Researcher: The target is the YtkA-like domain-containing protein from Cellulophaga phage phiST, and the binder is a nanobody. The surface it covers is mostly loop, joined by the end of a strand and one helix residue. Both chains are numbered sequentially from their first residue.
Target sequence: MRKLILILSFLFISVGFDEVQDIQFVTATIYHAEEDQCNQDPSTTAFMYEIDMNDPYSDRIIAVSRDLLQAFPNESRVKIEGTRYDGIYTVRDKMNGRWTNKIDILINSDMAQGKWYKVKITRID
Starting nanobody: QVQLVESGGGLVQAGGSLRLSCAASGSISNIFNMGWYRQAPGKQRELVAAISDDGRTIYADSVKGRFTISRDNAKNTVYLQMNSLKPGDTAVYYCNLYTETGDYNVRYWGQGTQVTVSS

Co-folded model of the target and the binder:
């Protein structure tokens, strides 16, 4: 039976043959889907993802600067470490072209603002 | 300083067609996506269709097969061809642009155009 081999393979792969991950250190900020209060107008990201306007943070979306899109393309899953909002996110958006080496975390309008430097981001898909 | 000019709304019989247009003018570096939303009395505004700068489209289920979105990037204009119209399509239709304008990503809404479908 292959159960024992699969368990050993997962543990061995995790220790000796971990999947190559793209890791970068970036500046992180936050943004909102809509700046106006009390309206629930629908909104889509630059990559055409339809945001849950009742709870945008629940979608776990980040925007990335254009220089990061090759390593962290649309729909990639990204672990964030070094912010108030650490966790696993999906790239669904892109930032204005003036920015480099930066991500923006989509949060709700009543959540705390922030900016963090040297934030570790890791592609995990 | 972006201006949106919407046109093409009006009164039409069920089964008829309308074509909506929305042209953007002003200082715009890029338009990431363009779309049409609608709001019927007493209802929330809903996505009808959107089109990205590389031509990908999304449609509300209620309009698939009847409506076609397109854009003309040279004119910064989005169109909605609305065929086989039903009374349930009656609403104010708003164009929406998500733009790269200067150093910011900015959303613009049109003032809306009424579409009324009579039986």
């Amino acid at each position: 039976m292959r159960k024992l081999i699969l368990i050993l393979s997962f543990l061995f792969i995790s220790v000796g043959f971990d999947e190559v991950q793209d890791i970068q250190f970036v500046t992180a900020t936050i943004y909102h889907a809509e700046e106006d209060q009390c309206n629930q107008d629908p909104s889509t990201t630059a990559f055409m993802y339809e945001i849950d306007m009742n709870d945008p943070y629940s979608d776990r979306i980040i925007a990335v600067s254009r220089d990061l899109l090759q390593a962290f393309p649309n729909e990639s899953r990204v672990k964030i470490e070094g912010t108030r909002y650490d966790g696993i996110y999906t790239v669904r958006d892109k930032m204005n072209g003036r920015w480099t080496n930066k991500i923006d975390i989509l949060i709700n309008s009543d959540m705390a603002q922030g900016k963090w430097y040297k934030v570790k981001i890791t592609r995990i898909d | 300083q972006v201006q949106l000019v919407e046109s093409g709304g009006g009164l039409v019989q069920a089964g008829g067609s309308l074509r909506l247009s929305c042209a953007a003018s002003g200082s715009i570096s890029n338009i990431f996506n363009m779309g049409w939303y609608r709001q019927a009395p007493g209802k929330q505004r809903e996505l009808v269709a959107a089109i990205s700068d590389d031509g990908r489209t999304i449609y509300a289920d209620s309009v698939k097969g009847r409506f076609t979105i397109s854009r003309d990037n040279a004119k910064n204009t989005v169109y909605l061809q609305m065929n086989s119209l039903k009374p349930g399509d009656t609403a104010v239709y708003y164009c929406n642009l998500y733009t790269e304008t200067g150093d910011y990503n900015v959303r613009y809404w049109g003032q809306g155009t009424q579409v009324t479908v009579s039986s």
What holds the two together at the start?

Modeller: Both the structures and the binding outcomes here are computed; nothing has been measured. In the starting model, CDR1 and CDR2 rest largely against target Met48, with Phe32 reaching target Ala46 and Lys94. CDR3 does most of the polar work: its Glu100 forms a salt bridge with target Arg66, its Asp103 forms one with target Arg98, and Asn105 hydrogen-bonds to target Asn96. This design is the first reference.

Researcher: Start near the end of CDR3. What does p.Arg107Ser do?

Modeller: Predicted affinity is far lower, so the reference stays. Arg107 hydrogen-bonds to target Ser43 and to the backbone of target Thr44. With serine, the model gives no reliable placement, so there are no new contacts to read. A likely reason is that serine is too short to replace what the long arginine side chain reaches.

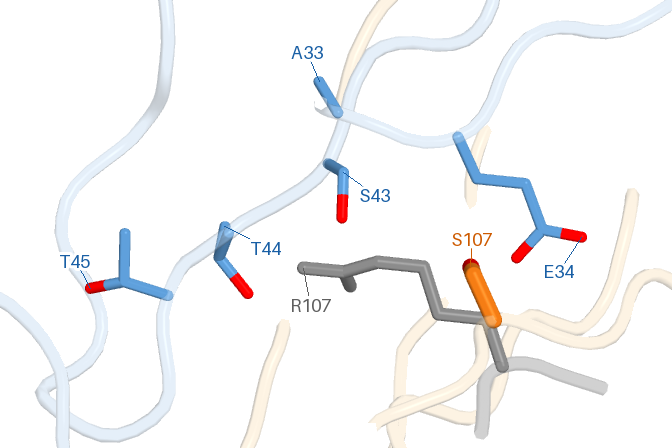
Close-up of p.Arg107Ser, with the old side chain gray, the new one orange and target residues Ala33, Glu34, Ser43, Thr44 and Thr45 blue. In every panel, a dashed line is a polar contact in that particular model; the description keeps to bonds found in a majority of the models.

Researcher: Next is p.Tyr104Glu, also in CDR3, which trades an aromatic ring for a negative charge.

Modeller: This time predicted affinity is higher, and Glu104 is carried forward in the new reference. The listed contact does not change: residue 104 hydrogen-bonds through its own backbone to target Asn96 before and after. That leaves the gain unexplained by contacts. A negative charge in the neighbourhood of target Arg98 may help, but no direct contact between them is modelled.

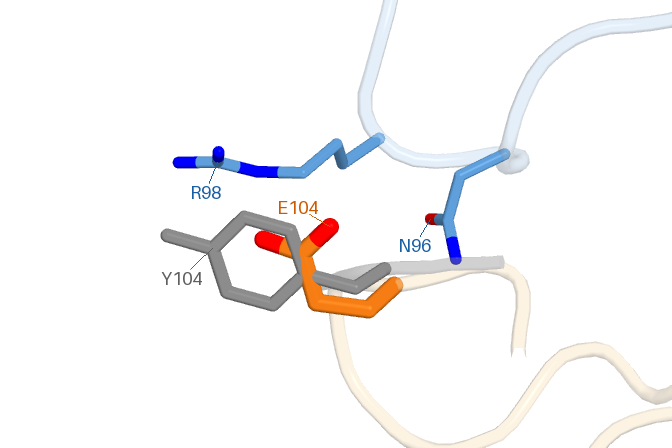
Close-up of p.Tyr104Glu, with target residues Asn96 and Arg98.

Researcher: With Glu104 in place, what about p.Asn33Tyr in CDR1?

Modeller: The prediction favors it: affinity is higher, and Tyr33 joins Glu104 in the reference. Asn33 touches target Met48 and hydrogen-bonds to the backbone of target Thr45. Tyr33 gives up that hydrogen bond but lies against both Thr44 and Met48 of the target. Nearby, the binder's Tyr37 now hydrogen-bonds to target Asp41, and Arg56 reaches Met48, while salt bridges from Arg45 to target Asp41 and from Asp53 to target Lys94 disappear. The larger aromatic surface against Met48 probably outweighs the lost polar contacts.

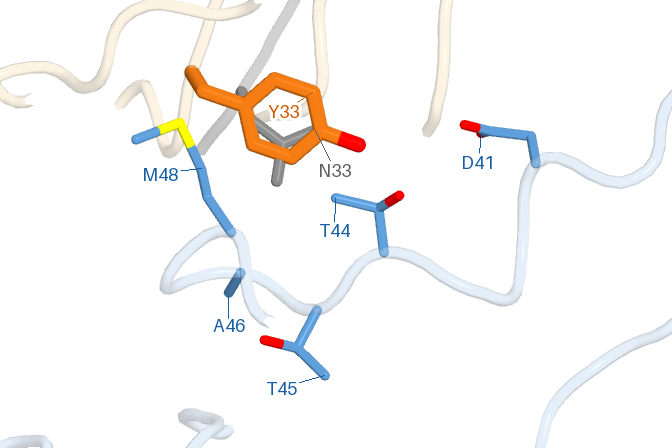
Close-up of p.Asn33Tyr, with target residues Asp41, Thr44, Thr45, Ala46 and Met48.

Researcher: Back to CDR3, then. How does p.Asn105His compare with the reference?

Modeller: Its predicted affinity is far lower, and Asn105 stays. The asparagine hydrogen-bonds to target Asn96 and lies against it. Histidine touches more of the target, namely Lys94, Met95 and Asn96, and hydrogen-bonds to the backbone of Met95, yet it loses the side-chain hydrogen bond to Asn96. The backbone hydrogen bonds from Gly102 and Glu104 to Asn96 go too. It seems that the bulkier ring disturbs a polar fit around Asn96.

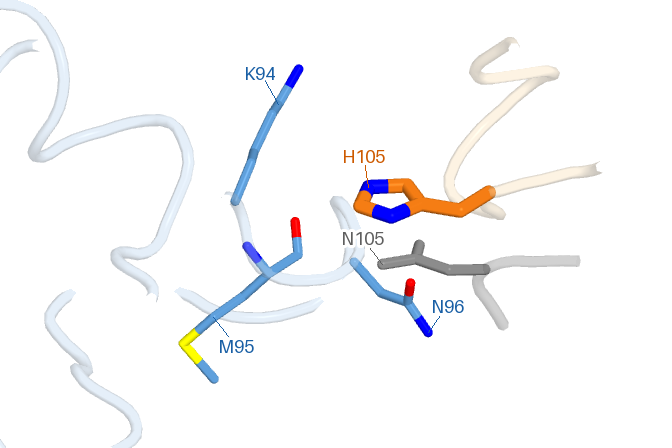
Close-up of p.Asn105His, with target residues Lys94, Met95 and Asn96.

Researcher: And p.Thr57Leu in CDR2, which swaps a small polar residue for a greasy one?

Modeller: Predicted affinity is lower, so threonine is kept. Residue 57 sits at the margin, with only slight contact to target Met48 in either form. The variant even gains a salt bridge from Asp53 to target Lys94 and a contact from Tyr98 to target Thr45. Nothing in these contacts accounts for the drop.

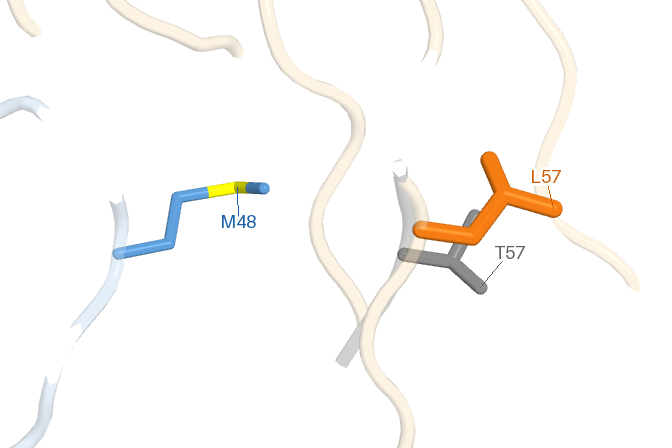
Close-up of p.Thr57Leu, with target residue Met48.

Researcher: Asp103 is in CDR3. What follows from p.Asp103Phe?

Modeller: A lower predicted affinity, and no change to the reference. In the current reference, Asp103 lies against target Arg98 and hydrogen-bonds to it through its own backbone. Phe103 still lies against Arg98, but the backbone hydrogen bond is gone. Losing it, perhaps because of the ring's bulk, may explain the result.

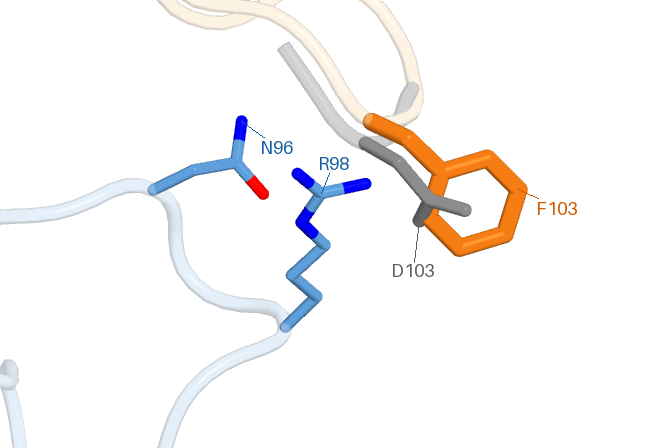
Close-up of p.Asp103Phe, with target residues Asn96 and Arg98.

Researcher: Position 107 again, now with an aromatic: p.Arg107Tyr.

Modeller: Here predicted affinity is lower, and arginine remains. In this reference Arg107 touches target Asp41 and hydrogen-bonds to the backbone of target Thr44. Tyrosine keeps both and adds contact with target Pro42, so the contacts give no clear reason for the loss.

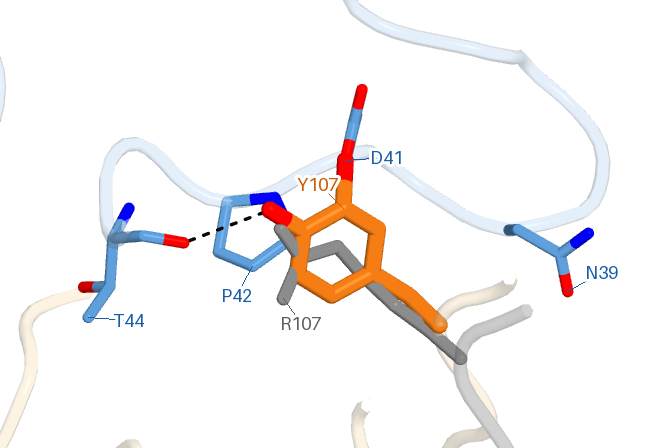
Close-up of p.Arg107Tyr, with target residues Asn39, Asp41, Pro42 and Thr44.

Researcher: What if the side chain there is long and polar but uncharged, as in p.Arg107Gln?

Modeller: Predicted affinity is higher, making this the new reference, with Tyr33, Glu104 and Gln107. The contacts move from target Asp41 and Thr44 to Cys38 and Asn39: Gln107 hydrogen-bonds to Asn39, and its backbone pairs with that of Cys38. The binder's Glu104 and Val106 also come to rest against Cys38. Glutamine's polar side chain plausibly suits Asn39, itself a polar amide.

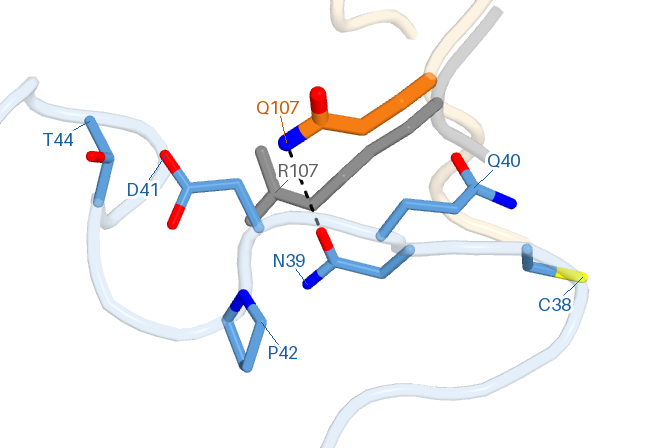
Close-up of p.Arg107Gln, with target residues Cys38, Asn39, Gln40, Asp41, Pro42 and Thr44.

Researcher: Against that reference, does p.Ile58Leu in CDR2 matter?

Modeller: Hardly: predicted affinity is about the same, and isoleucine is retained. Ile58 lies against target Met48; Leu58 does likewise and also touches target Glu50. The two side chains are similar in size and equally greasy, which probably explains the tie.

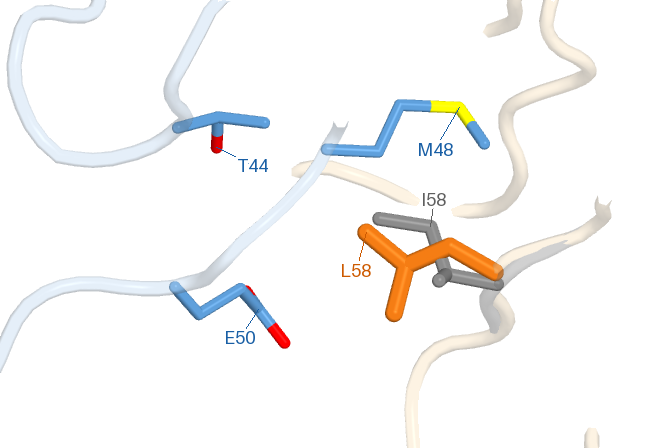
Close-up of p.Ile58Leu, with target residues Thr44, Met48 and Glu50.

Researcher: Ala50 is another CDR2 residue, and a small one. What about p.Ala50Gln?

Modeller: Predicted affinity is far lower, and alanine stays. Ala50 only grazes target Met48. Gln50 grazes Asp41, Thr44 and Met48 without firm contact to any, while Tyr37 loses its contact with target Asp41 and Trp109 its contact with target Gln40. The longer side chain may be crowding its neighbours.

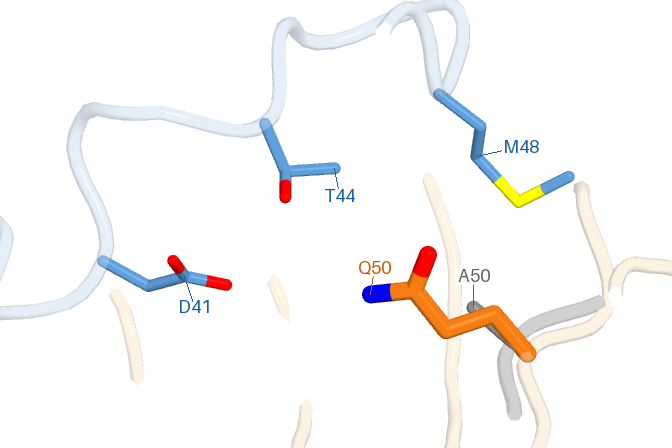
Close-up of p.Ala50Gln, with target residues Asp41, Thr44 and Met48.

Researcher: A subtler mutation in the same loop is p.Ser52Thr, which adds one methyl group.

Modeller: Small as it is, predicted affinity is far lower, so Ser52 remains. Both residues touch target Met48. With threonine, Arg56 loses Met48, Tyr37 loses contact with target Asp41, and Trp109 loses a hydrogen bond to target Gln40; Ala50 gains Met48, and Asp53 gains a salt bridge to target Lys94. The extra bulk may unsettle the surroundings, though the mixed contacts do not fully explain so large a drop.

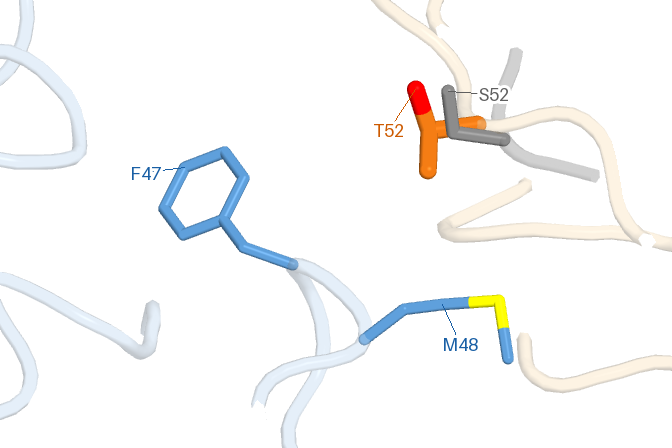
Close-up of p.Ser52Thr, with target residues Phe47 and Met48.

Researcher: How does the design respond to p.Glu100Leu in CDR3?

Modeller: With a far lower predicted affinity; glutamate is kept. Glu100 forms a salt bridge with target Arg66, hydrogen-bonds to the backbone of target Gly97 and lies against target Asn96. The leucine variant has no trustworthy modelled pose. Leucine carries no charge to pair with Arg66, which is the likeliest reason.

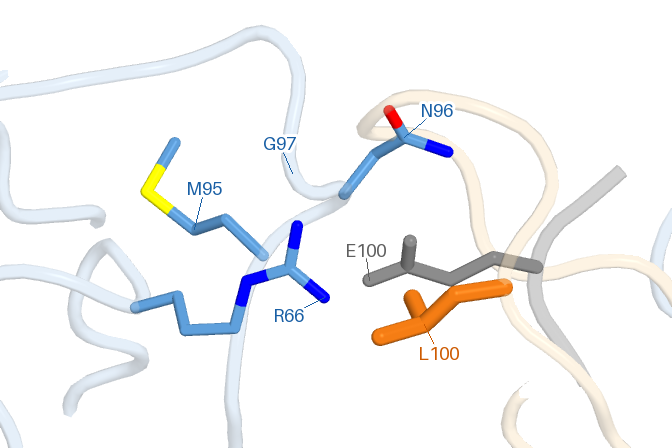
Close-up of p.Glu100Leu, the variant laid onto the earlier design's pose, with target residues Arg66, Met95, Asn96 and Gly97.

Researcher: Does position 105 accept a greasy side chain, p.Asn105Leu?

Modeller: No, predicted affinity is far lower, and Asn105 stays. Leu105 touches target Met95 and Asn96 but cannot hydrogen-bond to Asn96 through its side chain. Glu100 also trades its contacts with Asn96 and Gly97 for a salt bridge to target Lys94. As with histidine, losing the asparagine's polar link to Asn96 is a plausible cause.

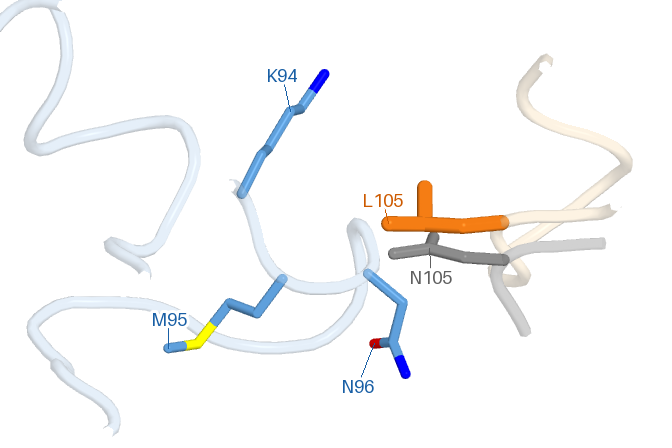
Close-up of p.Asn105Leu, with target residues Lys94, Met95 and Asn96.

Researcher: And p.Asp103Leu, which removes the charge without adding a ring?

Modeller: Predicted affinity is about the same, so the reference keeps its aspartate. Leu103 preserves both the backbone hydrogen bond to target Arg98 and the contact against it. Compared with phenylalanine, this suggests that the backbone link matters more than the negative charge.

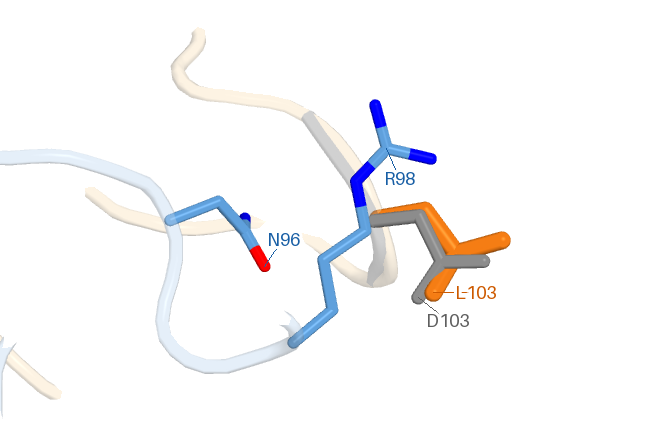
Close-up of p.Asp103Leu, with target residues Asn96 and Arg98.

Researcher: What becomes of the design with p.Tyr98Arg, at the start of CDR3?

Modeller: Predicted affinity is far lower, and Tyr98 stays. Tyr98 lies against target Ala46. Arg98 of the binder does too, and adds hydrogen bonds to the backbone of target Thr44 and Thr45, but the whole pose shifts. Arg56 and Ile58 lose target Met48, and Arg56 also loses the backbone of target Phe47. Those CDR2 losses probably outweigh the new hydrogen bonds.

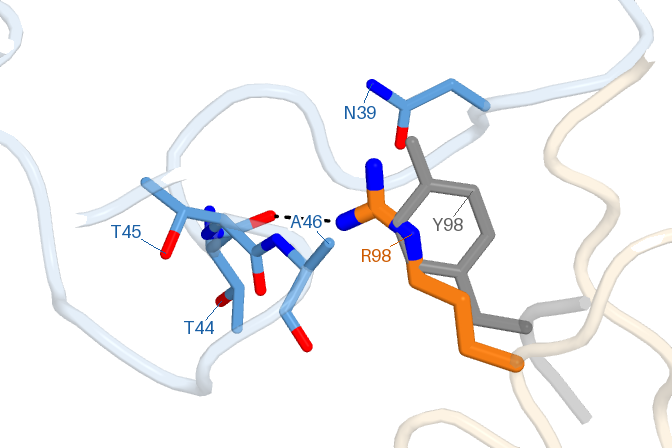
Close-up of p.Tyr98Arg, with target residues Asn39, Thr44, Thr45 and Ala46.

Researcher: That is the last trial. Which design stands as the best?

Modeller: The one carrying p.Asn33Tyr, p.Tyr104Glu and p.Arg107Gln, whose predicted affinity is far higher than the starting design's.
Final nanobody: QVQLVESGGGLVQAGGSLRLSCAASGSISNIFYMGWYRQAPGKQRELVAAISDDGRTIYADSVKGRFTISRDNAKNTVYLQMNSLKPGDTAVYYCNLYTETGDENVQYWGQGTQVTVSS

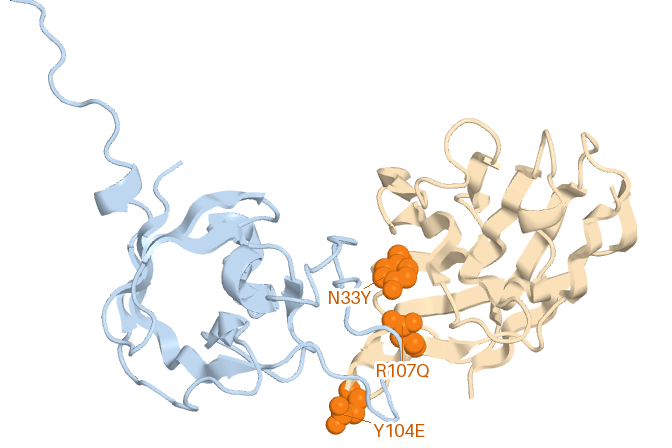
The whole final complex, target pale blue and binder pale orange, with the side chains that differ from the start as orange spheres.

Researcher: What, then, does this target want from a binder?

Modeller: The predictions favor a greasy cradle for target Met48: tyrosine at 33 and isoleucine or leucine at 58, with alanine at 50 and serine at 52 kept small. In CDR3, they favor glutamate at 100 to pair with target Arg66, and asparagine at 105 to hydrogen-bond with target Asn96. Glutamine at 107 suits target Cys38 and Asn39 better than arginine, tyrosine or serine. Position 103 tolerates aspartate or leucine beside target Arg98, but not phenylalanine as well. Tyrosine is preferred to arginine at 98, threonine to leucine at 57, and glutamate to tyrosine at 104, the last two for reasons the contacts leave open.

What to avoid is added bulk at 50 and 52, loss of the charge at 100, and any swap at 105 that gives up the link to Asn96. More contacts alone are no guide: histidine at 105 and arginine at 98 both gain some, yet each is predicted to bind far more weakly.